# Fitting nanobody side chains to a MarR family regulator

A surface that mixes oily and charged groups poses two problems for a binder: covering the nonpolar patches snugly, and offering partners to the polar groups that lose their water. The site on this target, a MarR family transcriptional regulator from Microbacteriaceae, was such a mixture, with hydrophobic helix faces beside an arginine and an acidic loop. All structures and binding outcomes described here were computed, and none came from an assay.

Target sequence: MDTLPQVDALRGVSRSAFGQSYRLELMLAIARSEDGLCTLTELAQQTGVAMSSLQRPFQSLVDVGLISPVPDADSRYRYFLRNPSAAWTWAVELASAAQAR

Starting nanobody: QVQLQESGGGLVQAGDSLRLSCTTSGSDFSLLEMGWFRQAPGEEREFGASIFLNIFIDYADSVKGRFTISRDNAKNTVYLQMNSLKAEDTAVYYCAAIDILARTRRSDYDYWGQGTQVTVSS

Folding the sequences together gives this model.
């Protein structure tokens, strides 16, 4: 996976805003998820970031209530639901500003 | 309430290039995932390309490597650069948009342009 210059700028903003390099692009992938439904595996595929690098920022989003686990006893995958929040539009705002530089 | 207007279609020869434009109004462009679709007569509309924030970009296999989607946020415009055109690319090309927070597995894009005809002669 090639790292584009705009992705490097995005990660710089992510570190400044959250202290985590991958949190912003993770939030953007979650914001665009269909029905707000996501798995960590899908998010890693969409971002091209190793799953191990996403575990802490993903847990941070759970801890603050931005995403919540979906109870599903029959699922092979742990699904999470994106909760309504201004955080998602703020993530877009941050990314837009990063791309303008 | 988003309004979309395509332009740039026309008649070209196989192997030529063409650039389509789609101007948006009526919404925050940065919150929109933009897409290009196409429809040949008597066929179903098919996905061509999509873009969100110049970060999430996707292409249909049939156009990958030949078409490039891009956006200019200052002009509220999305582009489709079509290179190495083939007769099978002949279609009406539609610009489409969806608020990324409104995406569902059951819905198409919410907003559609009127379409612009691209005809590629062999």
């Amino acid at each position: 996976m090639d790292t584009l210059p705009q992705v490097d700028a995005l990660r710089g903003v992510s570190r400044s805003a959250f202290g985590q390099s991958y949190r912003l692009e993770l939030m953007l992938a979650i914001a665009r998820s269909e029905d707000g439904l996501c798995t960590l595996t899908e998010l890693a595929q969409q971002t091209g970031v190793a799953m191990s690098s996403l575990q802490r920022p993903f847990q941070s989003l759970v801890d603050v209530g931005l995403i919540s686990p979906v109870p599903d006893a029959d699922s092979r995958y742990r699904y999470f639901l994106r909760n309504p929040s201004a955080a998602w539009t703020w993530a877009v705002e941050l990314a837009s500003a990063a791309q303008a530089r | 309430q988003v309004q979309l207007q395509e332009s740039g279609g026309g008649l070209v020869q196989a192997g030529d290039s063409l650039r389509l434009s789609c101007t948006t109004s009526g919404s925050d462009f940065s919150l929109l995932e933009m897409g290009w679709f196409r429809q040949a007569p008597g066929e179903e509309r098919e996905f061509g390309a999509s873009i969100f924030l110049n970060i999430f970009i996707d292409y249909a296999d049939s156009v990958k490597g030949r078409f490039t989607i891009s956006r200019d946020n200052a002009k509220n415009t999305v582009y489709l650069q079509m290179n190495s055109l083939k007769a099978e690319d002949t279609a009406v090309y539609y610009c489409a948009a969806i608020d990324i927070l409104a995406r569902t597995r059951r819905s198409d894009y919410d907003y559609w342009g009127q379409g612009t005809q691209v005809t590629v002669s062999s």

Residues are numbered sequentially along each chain, without an antibody numbering scheme. At the start, the binder's CDR1 reached target V92 and R32, its CDR2 lay across the helices around target L28, and its CDR3 extended from target W88 to the loop carrying E34 and D35. A script chose the replacements, and each candidate was built from, and compared with, the best design so far.

## Y109→F

The predicted grip of the Y109→F variant on the target neither tightened nor loosened. Neither ring at this CDR3 position made steady target contact, so the hydroxyl apparently mattered little, although binder L101 lost touch with target W88. The starting design stayed in place.

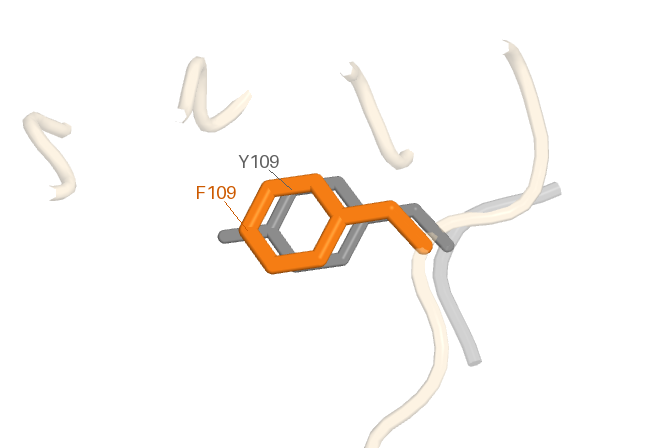
Y109→F, with no target residue near enough to draw; close-ups show old side chains in gray, new ones in orange and target residues in blue. These views use one predicted model apiece and draw its polar contacts as dashes; the text counts only contacts that most of the models share.

## L53→P + F56→Y

When L53→P + F56→Y went into CDR2, predicted affinity fell. Leucine had nestled against target L28 and V92 and made a backbone hydrogen bond to Q99, whereas proline only grazed V92 and S96. Tyrosine kept the phenylalanine's contacts with target L28 and R32 but lost A29. Poorer hydrophobic coverage was a plausible cause, though neither replacement was tested alone. The pair was dropped.

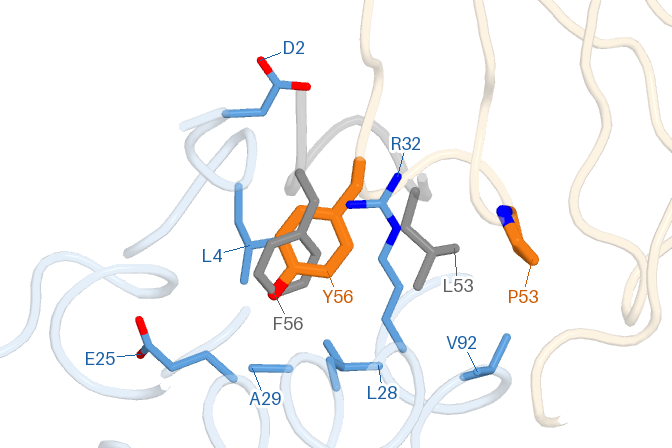
L53→P + F56→Y near target L28, A29, R32 and V92.

## R103→S

Here R103→S, in CDR3, lowered predicted binding. The arginine had formed a salt bridge with target E34, a hydrogen bond to the backbone of R32 and a backbone pairing with D35. Serine held none of these, and binder L101 also slipped from target A31 and R82. The long side chain probably helped seat the whole loop, and arginine stayed.

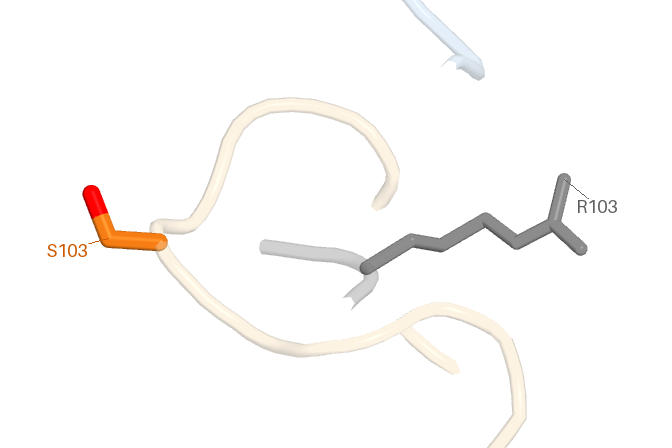
R103→S, with the old binder overlaid on the new pose and no target residue near enough to draw.

## N54→L

Judged against the best design so far, N54→L conferred no change in modelled binding. The CDR2 asparagine had only brushed target Q6 and Q99; leucine rested against Q99 and hydrogen-bonded to it through the backbone. However, binder L53 lost its own bond to target Q99, and binder I55 left target L10. Gains and losses seemed to cancel, and the replacement was not kept.

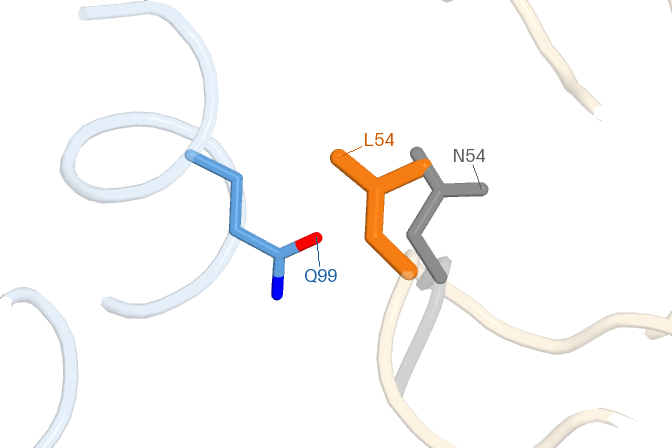
N54→L beside target Q99.

## L101→K

L101→K rendered the binder less sticky toward the target in the model. This CDR3 leucine had sat against target A31, R82 and W88, with a backbone hydrogen bond to R82. Lysine touched only target T89, and binder R103 lost its salt bridge and backbone pairing with the acidic loop. A positive charge likely suited this largely nonpolar, arginine-flanked spot poorly. Leucine was retained.

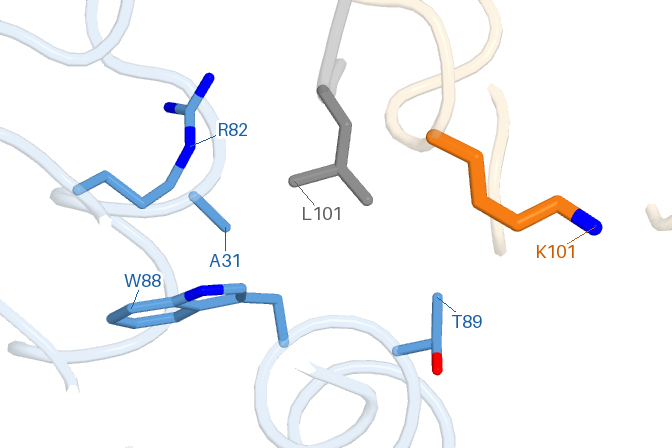
L101→K among target A31, R82, W88 and T89.

## I100→V + A102→S

The computed grip of the I100→V + A102→S variant tightened. In CDR3, the shorter valine kept target R32 but released A31, while position 102 had no steady contact before or after. Binder N73 gained a hydrogen bond to target Q99, and binder R106 a backbone bond to target E34. Several contacts disappeared, including the salt bridge from binder R103 to target E34. The loop may have settled differently, but neither replacement could be credited alone. Both were carried forward.

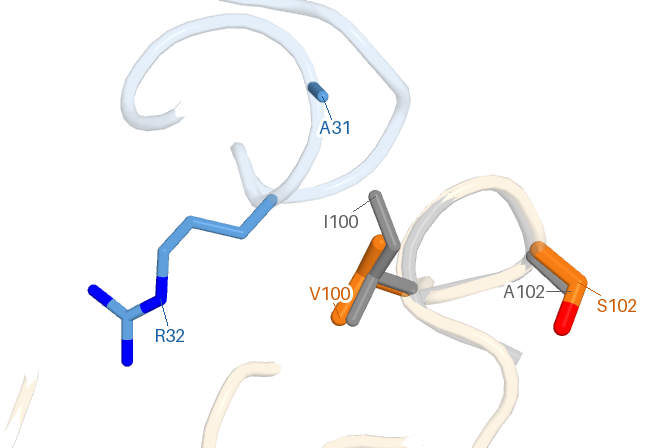
I100→V + A102→S near target A31 and R32.

## S107→Y

With S107→Y in the binder, predicted affinity rose. Neither serine nor tyrosine at this CDR3 position touched the target steadily. Elsewhere, binder F52 gained target V92 and binder L53 gained target A95 and S96, while binder N73 lost its hydrogen bond. Any benefit was presumably indirect, perhaps through the ring supporting the binder's loops. This became the best design so far.

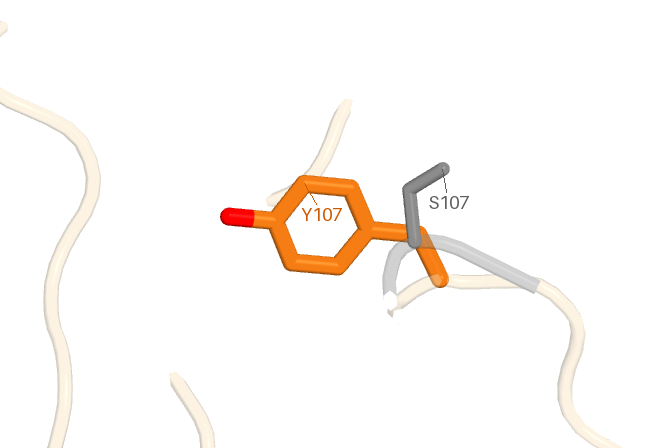
S107→Y, with no target residue close enough to draw.

## R105→K

Here R105→K kept predicted binding steady. Both side chains merely skimmed target E34 from CDR3, and both were positively charged, which probably made them interchangeable. The candidate was not adopted.

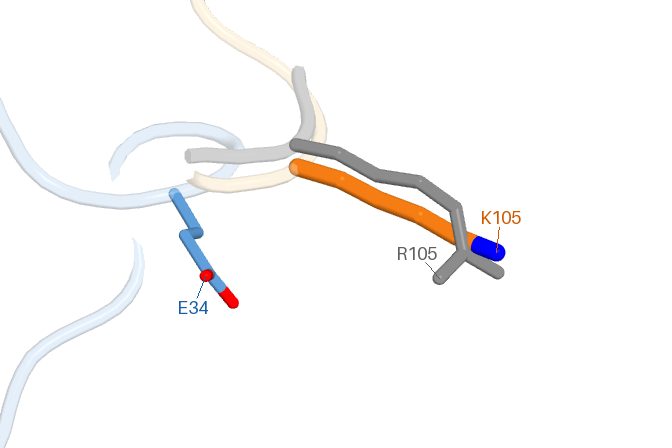
R105→K near target E34.

## L31→M + R105→K

Relative to the best design so far, L31→M + R105→K conferred improved binding in the model. In CDR1, leucine had touched target V92; the longer, flexible methionine reached T89 as well. Lysine still only skimmed target E34. A few contacts faded, including a salt bridge between binder D58 and target R32. Because R105→K alone had been neutral, methionine's wider coverage of the helix was the likely source of the gain. Both replacements were kept.

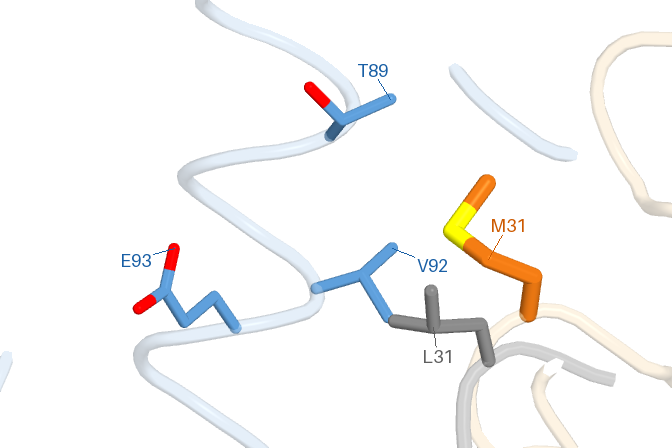
L31→M beside target T89, V92 and E93.

## F52→L + R103→K

F52→L + R103→K made the binder far less sticky in the prediction. The CDR2 phenylalanine had spanned target L28 and R32, but leucine reached only R32. In CDR3, lysine kept the backbone pairing with target D35, yet lost the hydrogen bond to R32's backbone and the contact with E34, while remaining near R32's like charge. Positive charge alone seemed a poor substitute for arginine's guanidinium group, although the lost ring could also have been responsible. The pair was discarded.

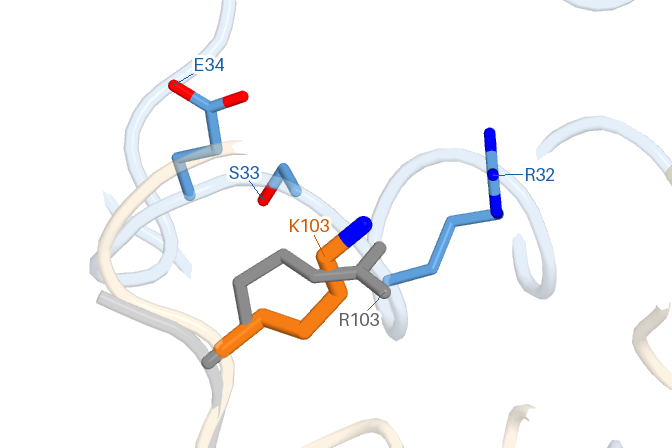
R103→K near target R32, S33 and E34.

## L101→F + T104→H

The modelled grip of the L101→F + T104→H variant loosened. In CDR3, phenylalanine kept target A31, W88 and the backbone bond to R82, but no longer lay snugly against R82. Histidine gained a hydrogen bond to target D35, which threonine had only grazed. Binder F52 lost target L28, and binder V100, by then back against target A31, lost it again. The bulkier residues may have displaced their neighbors, and neither was kept.

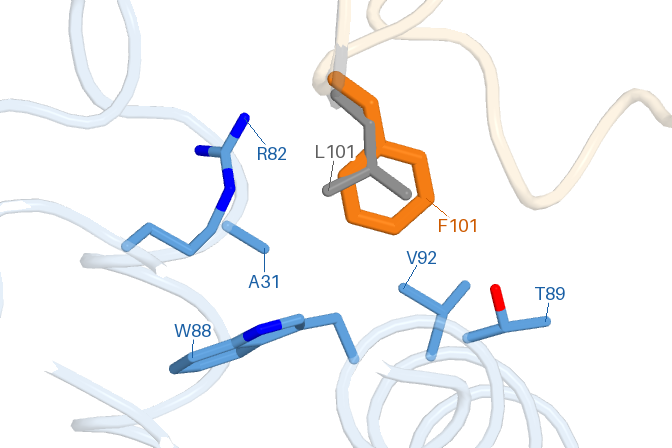
L101→F among target A31, R82, W88, T89 and V92.

## L53→N + L101→P

When L53→N + L101→P entered the binder, computed affinity fell sharply. In CDR2, asparagine touched only target A95, giving up leucine's contacts with L28, V92 and S96 and its backbone bond to Q99. In CDR3, proline kept target A31 and W88 but lost R82, hydrogen bond included. Disturbing two hydrophobic anchors at once plausibly explained the size of the drop. Both leucines stayed.

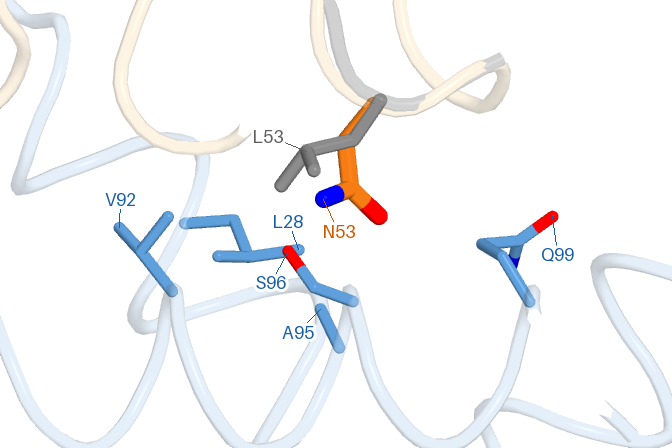
L53→N near target L28, V92, A95, S96 and Q99.

## K105→H + R106→N

Here K105→H + R106→N, both in CDR3, lowered modelled binding. Histidine, like lysine, only brushed the acidic loop. Asparagine lost the arginine's backbone bond to target E34, and binder F52 left target L28. Salt bridges returned between binder D58 and target R32 and between binder R103 and target E34, but evidently did not compensate. The pair was set aside.

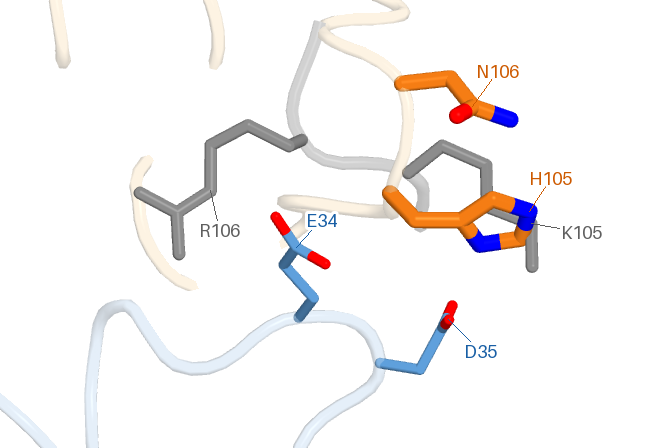
K105→H + R106→N near target E34 and D35, with the old binder overlaid on the new pose.

## R103→H + R106→L

Judged against the best design so far, R103→H + R106→L conferred greatly diminished predicted binding. Both CDR3 positions kept their backbone bonds, to target D35 and E34 respectively. Histidine, however, lost the hydrogen bond to target R32's backbone and the contact with E34. Removing two positive charges beside an acidic loop probably cost more than was gained by easing repulsion from target R32. Both arginines were retained.

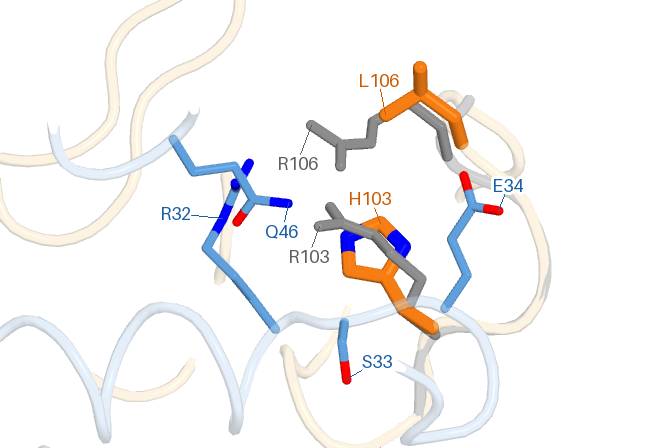
R103→H + R106→L near target R32, S33, E34 and Q46.

## F52→A + N54→I

F52→A + N54→I left the binder much less sticky in the calculation. Within CDR2, alanine lost target L28 and scarcely reached R32, while isoleucine gained contact with target Q6, A95 and Q99. Binder V100 and L101 lost target A31 and W88, respectively. Since a hydrophobic residue at 54 had been tolerated earlier, the missing ring was the likelier cause, though this was not isolated. The candidate was dropped.

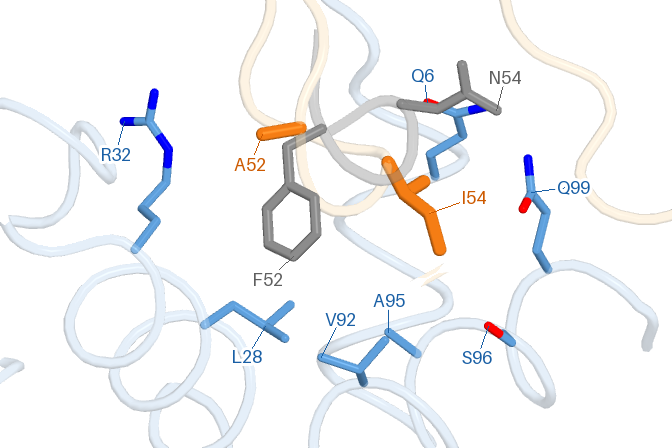
F52→A + N54→I near target Q6, L28, R32, V92, A95 and Q99.

## S30→Q + L101→I

The predicted grip of the S30→Q + L101→I variant loosened. In CDR1, glutamine settled against target V92 and S96, which serine had only grazed, and hydrogen-bonded to S96. In CDR3, isoleucine kept the backbone bond to target R82 but lost leucine's snug fit against A31, R82 and W88. Branching closer to the backbone may have spoiled that fit, though the two effects were not separated. Neither replacement was kept.

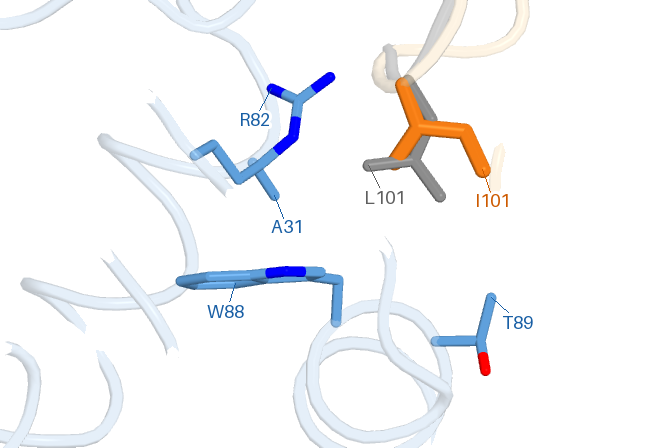
L101→I near target A31, R82, W88 and T89.

## What this target wants from a binder

The best design overall carried L31→M + I100→V + A102→S + R105→K + S107→Y. It was predicted to bind far better than the start, with a confidently modelled interface.

Final nanobody: QVQLQESGGGLVQAGDSLRLSCTTSGSDFSMLEMGWFRQAPGEEREFGASIFLNIFIDYADSVKGRFTISRDNAKNTVYLQMNSLKAEDTAVYYCAAIDVLSRTKRYDYDYWGQGTQVTVSS

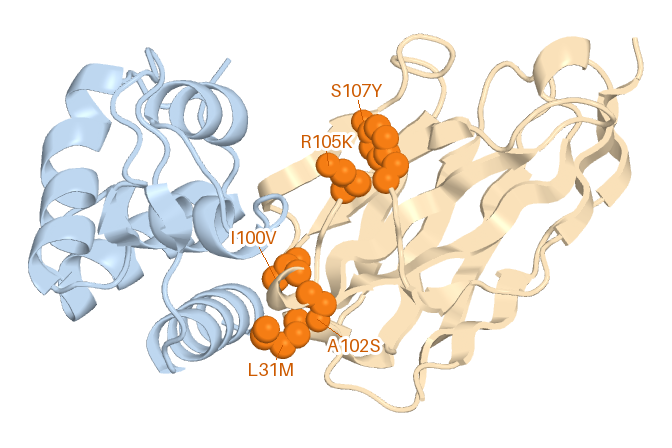
The final complex, with the target in pale blue, the binder in pale orange and side chains that differ from the start as orange spheres.

The predictions favored hydrophobic coverage of the helices: binder M31 against target T89 and V92, binder F52 and F56 against target L28 and R32, and binder L53 across target L28, V92 and S96. At binder position 101, they favored leucine against target A31, R82 and W88; every candidate with a charged, aromatic, cyclic or differently branched substitute fared worse.

On the polar side, they favored arginine at binder position 103, bonding to the target backbone at R32 and D35, with binder R106 beside target E34. Binder E33 kept its salt bridge to target R32, and binder I55 its contact with target L10, though neither was varied. The V100 and S102 pair and Y107 appeared to help the binder indirectly, while its positions 54, 105 and 109 tolerated the single replacements tried.

The predictions argued against shrinking binder F52, putting proline or a polar residue at 53, or replacing R103. New hydrogen bonds and salt bridges at the margins did not rescue candidates that disturbed these anchors.